Substitutions in a nanobody directed at an IS200-like transposase

A tyrosine lay at the heart of the site, in a strand of the target whose backbone offered hydrogen bonds to an approaching loop. Around it were helices bearing charged and aliphatic side chains, and a partly hydrophobic loop near the N-terminus. The target was a bacterial transposase IS200-like domain-containing protein, and the binder was a nanobody, numbered here sequentially along its chain. All structures and outcomes were computed, and none was confirmed by experiment.

Target sequence: MSRPLRLEFPESLHHVSSRGNARQDIFRDDTDRELFVALLGTCVKRFDWTVTAYVLMSNHVHLVIQLTSETLSRGMKWLNGKYAQAFNRRHRRGGHLFQGRPDMRLVTSCSIR

Starting nanobody: QVQLVESGGGLVQAGGSLRLSCTASGRTSGIYVMAWFRQAPGKERDRVSAIKWSGRRTWYHDSVKGRFTISRDNAKNTVYLQMNSLKPEDTAVYYCAANGLFFGEVGIAKYYWGQGTQVTVSS

Co-folded model of the target and the binder:
């Protein structure tokens, strides 16, 4: 019997999704996606996250993140804020890129409990 | 693209100590979690310890808690496993592993593996 290769920390696993305002594209090309992933990596270092998976669709993003739950809202605010600023600058756009707060759902609690 | 090289294995008497090192090279900018696994003869590969980017969040298998300590030096892209109070049951090939974040429209955390280093604890 094989064991999962996922590394177990005493932390919660969350599904997070962000969507473009009025279903607008938040990724227009792969340069935008590369920027988002680079900022995600910086966010991981700042908040000590583990990213298990992500999906970068044209008008929304899904993340599966293992973290201490108190860092989730702060980290997502930082990430989406930095990306929105860069996206708007790159595409000479103003206004809010994302529709409201990210949707954040607990998937599992700490593996010890 | 990511290469992991372990060192520090060997033969040691029960009660002794060893320090394993593992250095990542190549496309290391996307690697954040590093870990040690071990595989004894006839057994499945099992988790030993893991460490997050900050070095403050760690995990240990119950069989090694209090005896093994994981640490990392991010400037050197290196993870260490200090193994104290070694027992014959600790005899195994020890593998370094790294889990990271890489570009794509869909990303799933990938594991990179070293070739392993033998640790043999004699009674």
């Amino acid at each position: 019997m094989s064991r999962p290769l996922r590394l177990e920390f005493p932390e919660s696993l969350h599904h997070v999704s962000s969507r473009g305002n009025a279903r607008q594209d938040i990724f227009r090309d792969d340069t935008d996606r590369e920027l988002f992933v680079a900022l995600l990596g910086t966010c991981v270092k700042r908040f000590d996250w583990t990213v298990t998976a992500y999906v970068l669709m044209s008008n929304h993003v899904h993340l599966v993140i293992q973290l201490t739950s108190e860092t989730l809202s702060r980290g997502m605010k930082w990430l989406n804020g930095k990306y929105a600023q860069a996206f708007n600058r790159r595409h000479r756009r103003g206004g809010h890129l994302f529709q409201g707060r990210p949707d954040m759902r607990l998937v599992t609690s700490c593996s010890i409990r | 693209q990511v290469q992991l090289v372990e060192s520090g294995g060997g033969l040691v008497q029960a009660g002794g100590s060893l320090r394993l090192s593992c250095t990542a090279s190549g496309r290391t900018s996307g690697i954040y979690v590093m870990a040690w696994f071990r595989q004894a003869p006839g057994k499945e590969r099992d988790r030993v310890s893991a460490i997050k980017w900050s070095g403050r969040r760690t995990w240990y298998h119950d069989s090694v808690k209090g005896r093994f300590t994981i640490s990392r030096d991010n400037a050197k892209n290196t993870v260490y496993l200090q193994m104290n109070s070694l027992k014959p049951e600790d005899t195994a090939v020890y593998y370094c592993a790294a889990n990271g974040l890489f570009f794509g429209e869909v990303g799933i955390a990938k594991y990179y593996w070293g070739q392993g280093t033998q640790v043999t604890v004699s009674s």

In the starting model, CDR3 ran along the strand containing target Y54, making backbone hydrogen bonds with T52, Y54 and L56. CDR1 reached the helix carrying target V44 and K45, while CDR2 engaged target E11 and D48. Each variant was built on the best design so far, termed the current lead, and compared with it.

The combination of V33I, I108Y and Y111V weakened the modelled interaction and was discarded. In CDR1, V33 had packed against target L7, F9 and T50, whereas isoleucine held no steady contact. Valine at CDR3 position 111 lost the tyrosine's packing on target L5 and L7 and its hydrogen bond to the L5 backbone, while position 108 remained marginal. Poorer coverage of the N-terminal loop was a plausible cause, although no single substitution could be blamed.

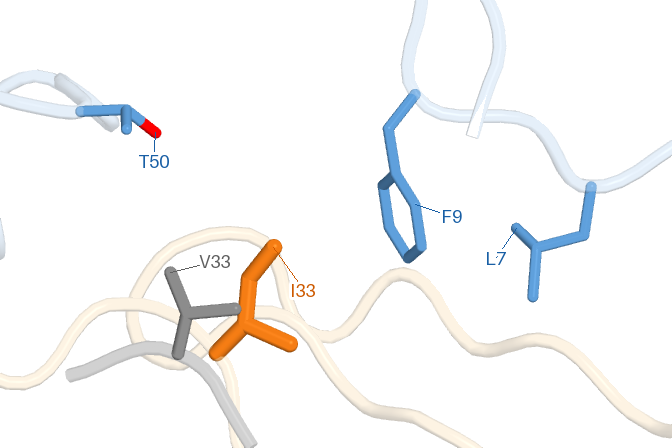
V33I beside target L7, F9 and T50, with the old side chain in gray, the new one in orange and target residues in blue. These views use one predicted model apiece and draw its polar contacts as dashes; a bond that most other predictions lack is treated as absent in the text.

Pairing G104F with Y111K in CDR3 scored below the current lead, and neither was kept. G104 had hydrogen-bonded through its backbone to target Y54, but phenylalanine only grazed Y54 and L56. Lysine preserved none of the contacts of Y111, and binder F37 and A50 lost their packing on target L7. A bulky side chain may have disturbed the fit against the strand, though the two effects were not separated.

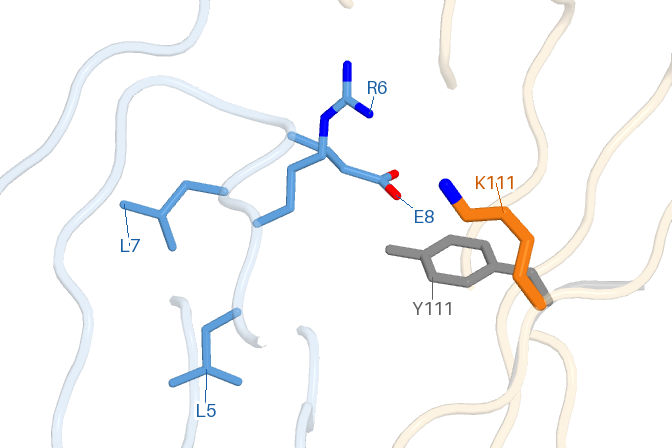
Y111K with target L5, R6, L7 and E8.

A variant carrying S29D, W53Y and E105R was more likely to bind, by the model, and became the current lead. Position 29 in CDR1 had no steady contact before or after. In CDR2, Y53 retained the tryptophan's packing on target K45 and backbone hydrogen bond to D48. In CDR3, E105 had formed a salt bridge with target R33 while lying near the like-charged D30, and arginine reversed that arrangement. One attraction and one repulsion thus remained, and the contacts did not explain the gain.

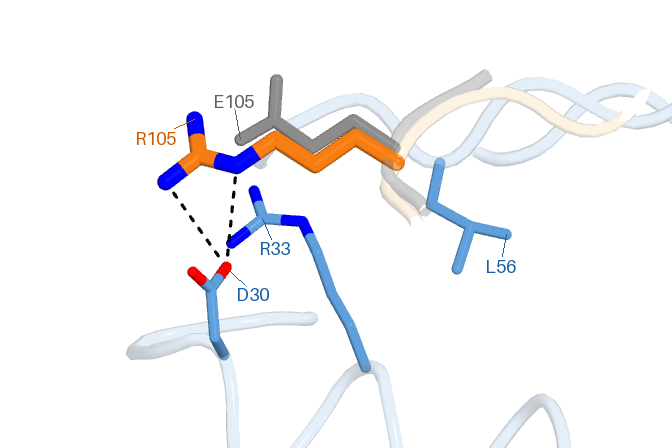
E105R with target D30, R33 and L56.

Introducing Y53W together with K110Y was predicted to be damaging, so both were dropped. The restored tryptophan made no steady contact, giving up the interactions of Y53 with target K45 and D48. Y110 in CDR3 gained packing and a hydrogen bond with target E8, which evidently did not compensate. Because tryptophan had made the same contacts as Y53 in the starting design, its size alone was an unconvincing explanation.

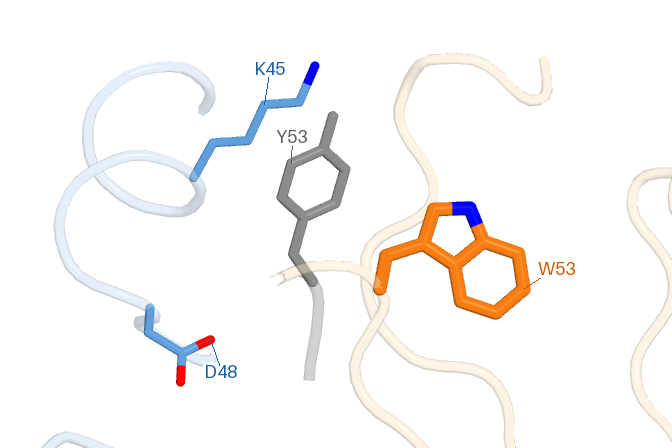
Y53W with target K45 and D48.

With the single substitution Y32Q, the modelled interaction became stronger, and this variant took over as the current lead. The CDR1 tyrosine had rested on target V44 and K45. Glutamine kept the V44 contact, packed against T50 and V51, and hydrogen-bonded to the V51 backbone. A slender, flexible side chain ending in an amide appeared able to reach a polar group on the strand that the ring had left unused.

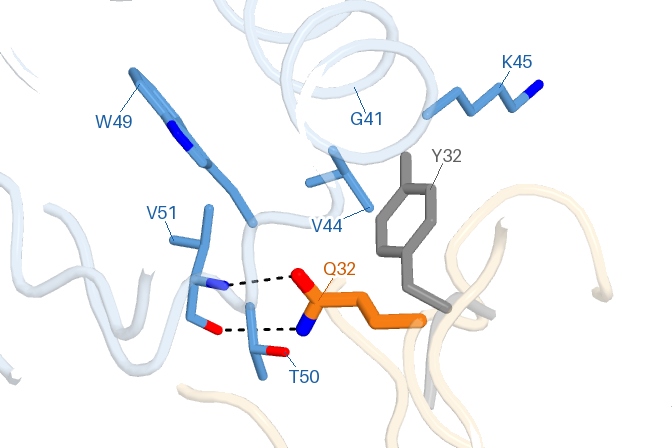
Y32Q with target V44, K45, T50, V51 and their neighbours.

Y111D was predicted to be tolerated, but offered no advantage and was not retained. In the current lead, Y111 no longer touched the target steadily, and aspartate merely brushed target P4 and L5. With little left to lose at this position, even the exchange of a ring for a charge seemed unimportant.

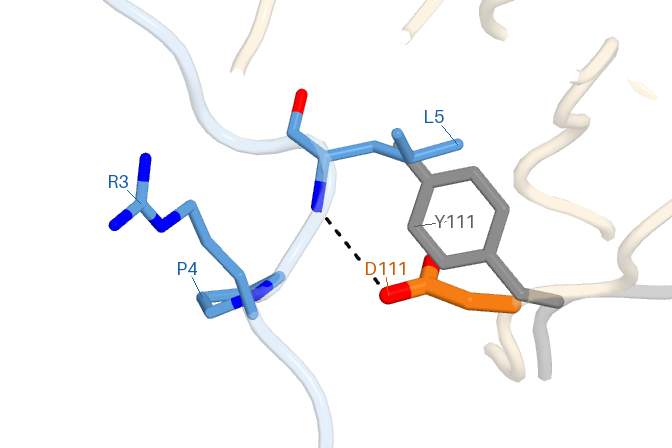
Y111D with target R3, P4 and L5.

Combining F102L, V106S and Y111D in CDR3 scored level with the current lead, which stayed in place. Leucine lacked the backbone hydrogen bond that F102 had made to target Y54, while serine packed on target V55 as valine had. D111 and binder A97 both gained contact with target L5. These changes either offset one another or mattered little.

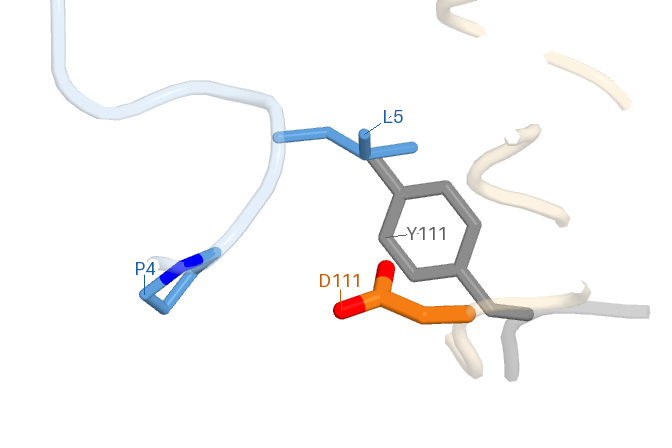
Y111D with target P4 and L5.

On its own, V106S was expected neither to help nor to hurt, and it was set aside. Both side chains packed against target V55. This contact apparently did not require a branched hydrophobic residue, since a small polar one served equally well.

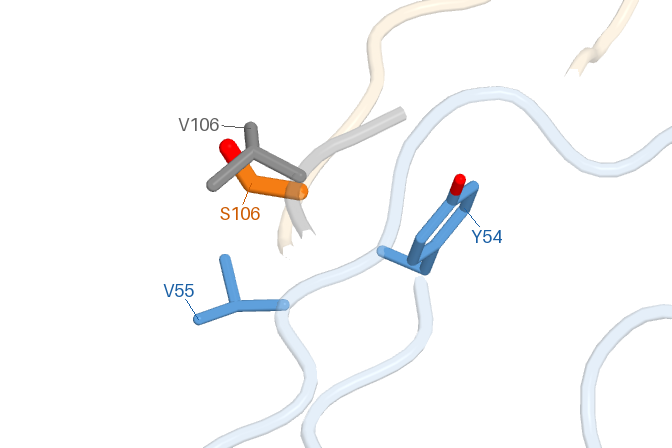
V106S with target Y54 and V55.

The pair I108V and Y111D left the modelled interaction essentially unchanged and was not adopted. Valine, like isoleucine, only skimmed target T52 and A53. D111 packed on target L5 and hydrogen-bonded to its backbone, much as the tyrosine had in the starting design. Recovering these contacts brought no evident benefit, suggesting that they were peripheral.

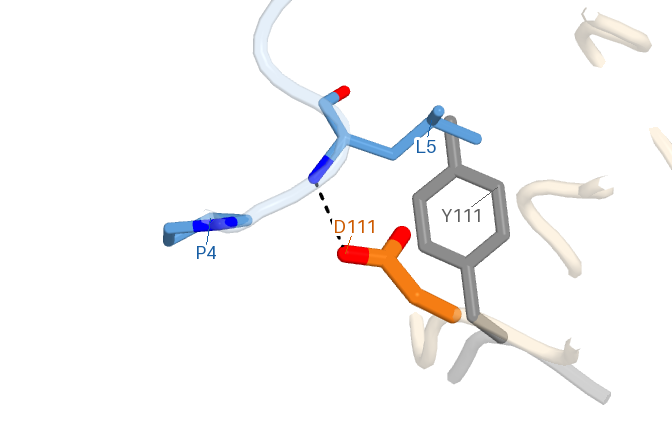
Y111D beside target P4 and L5.

The reversion R105E scored about the same as the current lead, so arginine remained. Glutamate exchanged the salt bridge with target D30 for one with R33, keeping the packing on R33 and the backbone hydrogen bond with L56. With opposite charges side by side on the target, either binder charge met both a partner and a repelling neighbour. The earlier gain therefore probably owed more to S29D, W53Y or the combination than to E105R alone.

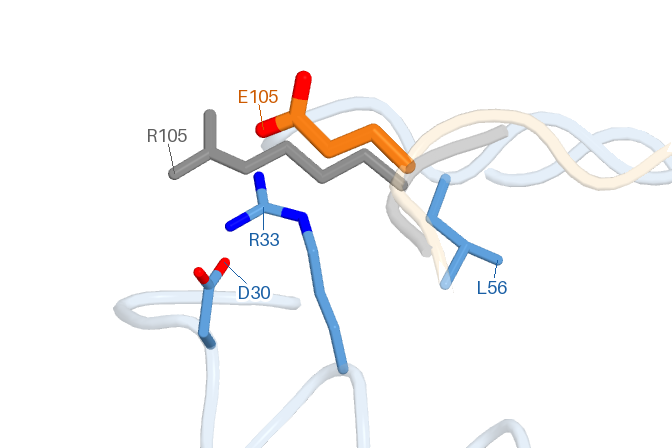
R105E with target D30, R33 and L56.

F102L with V106S was no more or less likely to bind, by the model, and the current lead was kept. Here L102 preserved the backbone hydrogen bond to target Y54, and S106 again packed on target V55. Since the bond at position 102 came from the main chain, an aromatic side chain appeared unnecessary.

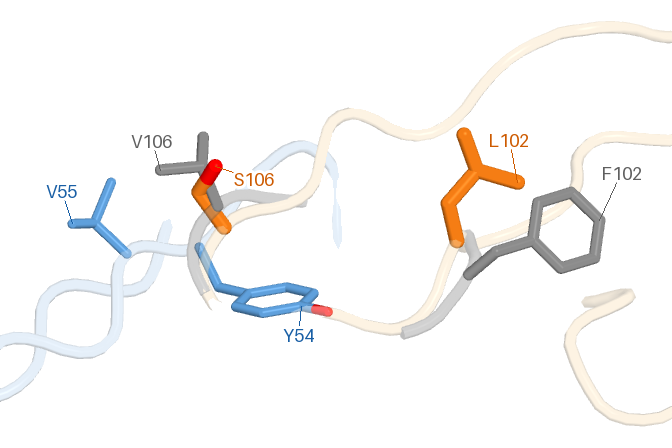
F102L and V106S with target Y54 and V55.

In CDR2, W59R was predicted to be neutral and was not carried forward. Arginine reproduced the tryptophan's packing on target E8 and F9 and its hydrogen bond to the E8 backbone, and also reached target P10 and I112. Its long chain and flat guanidinium group could plausibly stand in for the ring, but the wider reach added no predicted benefit.

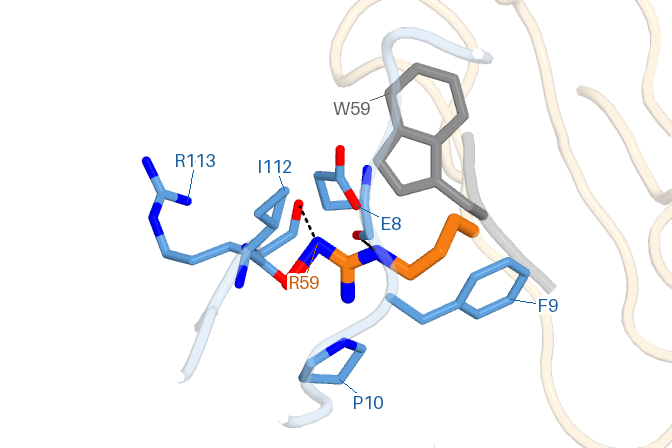
W59R with target E8, F9, P10, I112 and R113.

Together, R56K, V106S and I108V made no appreciable difference to the modelled interaction, and none was kept. R56 in CDR2 had only grazed target D48, and lysine had no steady contact. S106 still packed on target V55, while V108 stayed at the margin of target T52 and A53. Such modest changes at lightly engaged positions presumably left the main interface intact.

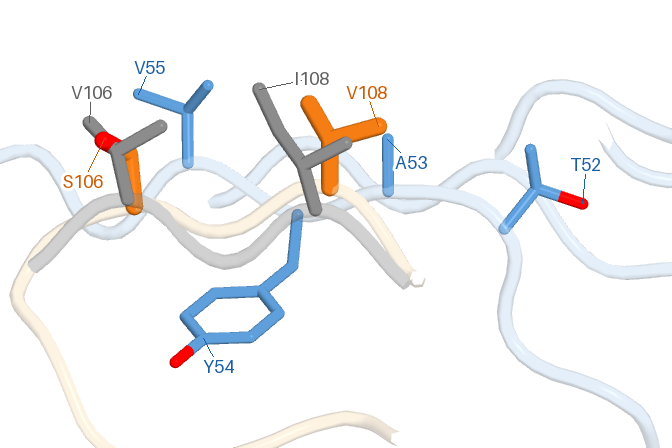
V106S and I108V with target T52, A53, Y54 and V55.

The CDR2 substitutions A50W, K52Y and Y53E were jointly expected to hurt binding and were rejected. K52 had formed a salt bridge with target E11, hydrogen-bonded to T50 and the D48 backbone, and packed on F9 and D48. Tyrosine managed only a hydrogen bond to E11 and packing on D48. W50 lost the alanine's contact with target F9, and E53 stayed on target K45 but lost its backbone bond to D48. Removing a positive charge and adding a negative one probably suited this acidic patch poorly, although the bulk of W50 may also have contributed.

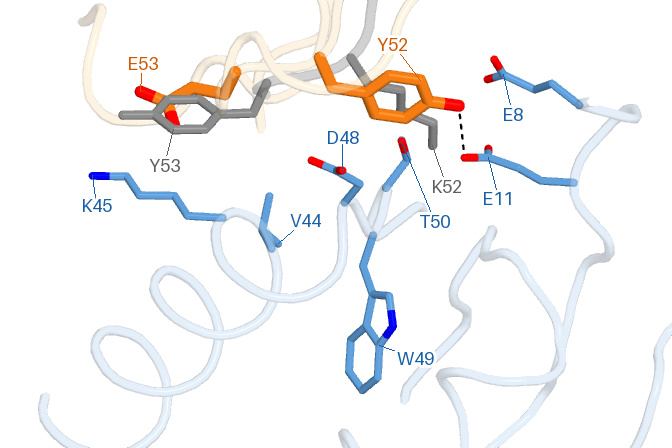
K52Y and Y53E with target E11, K45, D48, T50 and nearby residues.

Q32F scored far below the current lead, and glutamine was retained. Phenylalanine packed only on target V44, losing the contacts with T50 and V51 and the hydrogen bond to the V51 backbone. Both aromatic residues tried here had thus fared worse than glutamine, supporting the inference that the position needed polar reach towards the strand more than hydrophobic bulk.

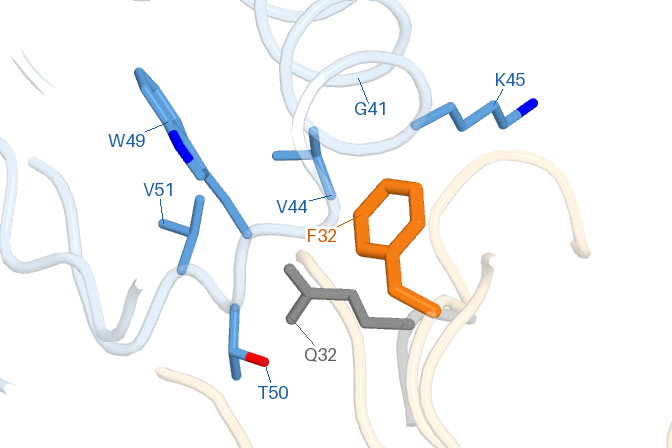
Q32F among target V44, K45, T50, V51 and their neighbours.

The model treated A50F as tolerated, without a gain that would displace the current lead. Phenylalanine kept the alanine's contact with target F9 and added L7, while binder W59 lost its packing on F9. There was evidently room for a ring, but it may simply have redistributed the packing on this hydrophobic loop.

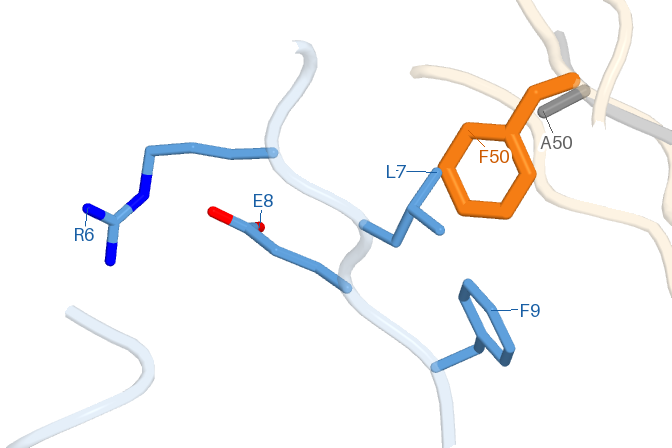
A50F with target R6, L7, E8 and F9.

G100V with F102L in CDR3 was predicted to be advantageous, and both entered the current lead. Neither glycine nor valine at position 100 contacted the target steadily, and L102 only grazed target Y54, without the former backbone hydrogen bond. The contacts therefore did not account for the gain. F102L had appeared in neutral variants, hinting that valine might have restricted the loop to a useful shape, but G100V was never tested alone.

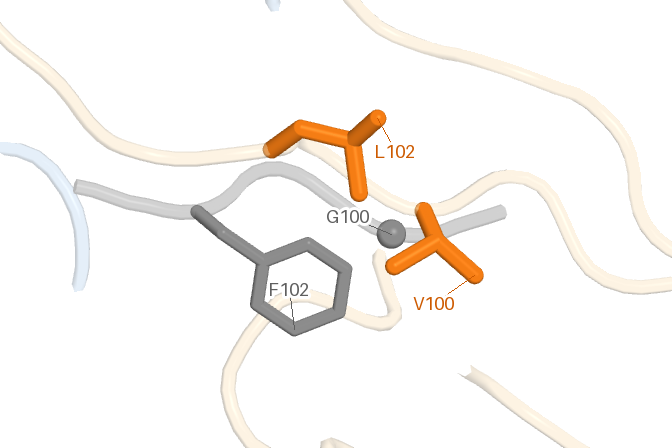
G100V and F102L, with no target residue near enough to be drawn.

This variant was the best design overall and scored far above the starting nanobody, with a confidently predicted interface. It carried S29D, Y32Q, W53Y, G100V, F102L and E105R.

Final nanobody: QVQLVESGGGLVQAGGSLRLSCTASGRTDGIQVMAWFRQAPGKERDRVSAIKYSGRRTWYHDSVKGRFTISRDNAKNTVYLQMNSLKPEDTAVYYCAANVLLFGRVGIAKYYWGQGTQVTVSS

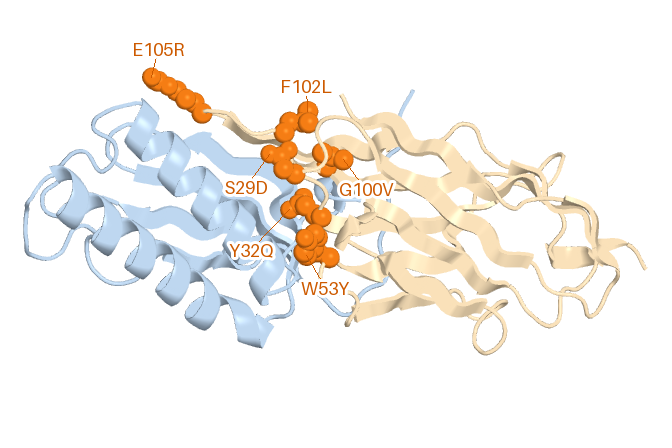
The final complex, with the target in pale blue, the binder in pale orange and side chains differing from the start as orange spheres.

Taken together, the predictions favored a binder that engaged the backbone of the target strand. The clearest preference was for glutamine at binder position 32, bonding to target V51, where aromatic rings were best avoided. In CDR3, G104, R105, G107 and A109 supplied backbone hydrogen bonds along target T52 to L56, while L101 packed on target V51 and Y54. In CDR2, the favored arrangement kept lysine at 52 between target E11 and D48, serine at 54 bonding to D48, and tyrosine at 53 against K45. Binder V33, A50 and W59 covered target F9, with V33 also reaching L7.

The predictions allowed either charge at binder position 105, serine at 106, valine at 108, aspartate at 111, arginine at 59 and phenylalanine at 50. They favored valine at 100 with leucine at 102, for reasons that remained uncertain. On the weaker evidence of combined substitutions, they argued against enlarging V33 or G104, and against crowding CDR2 with rings while removing its positive charge beside target E11.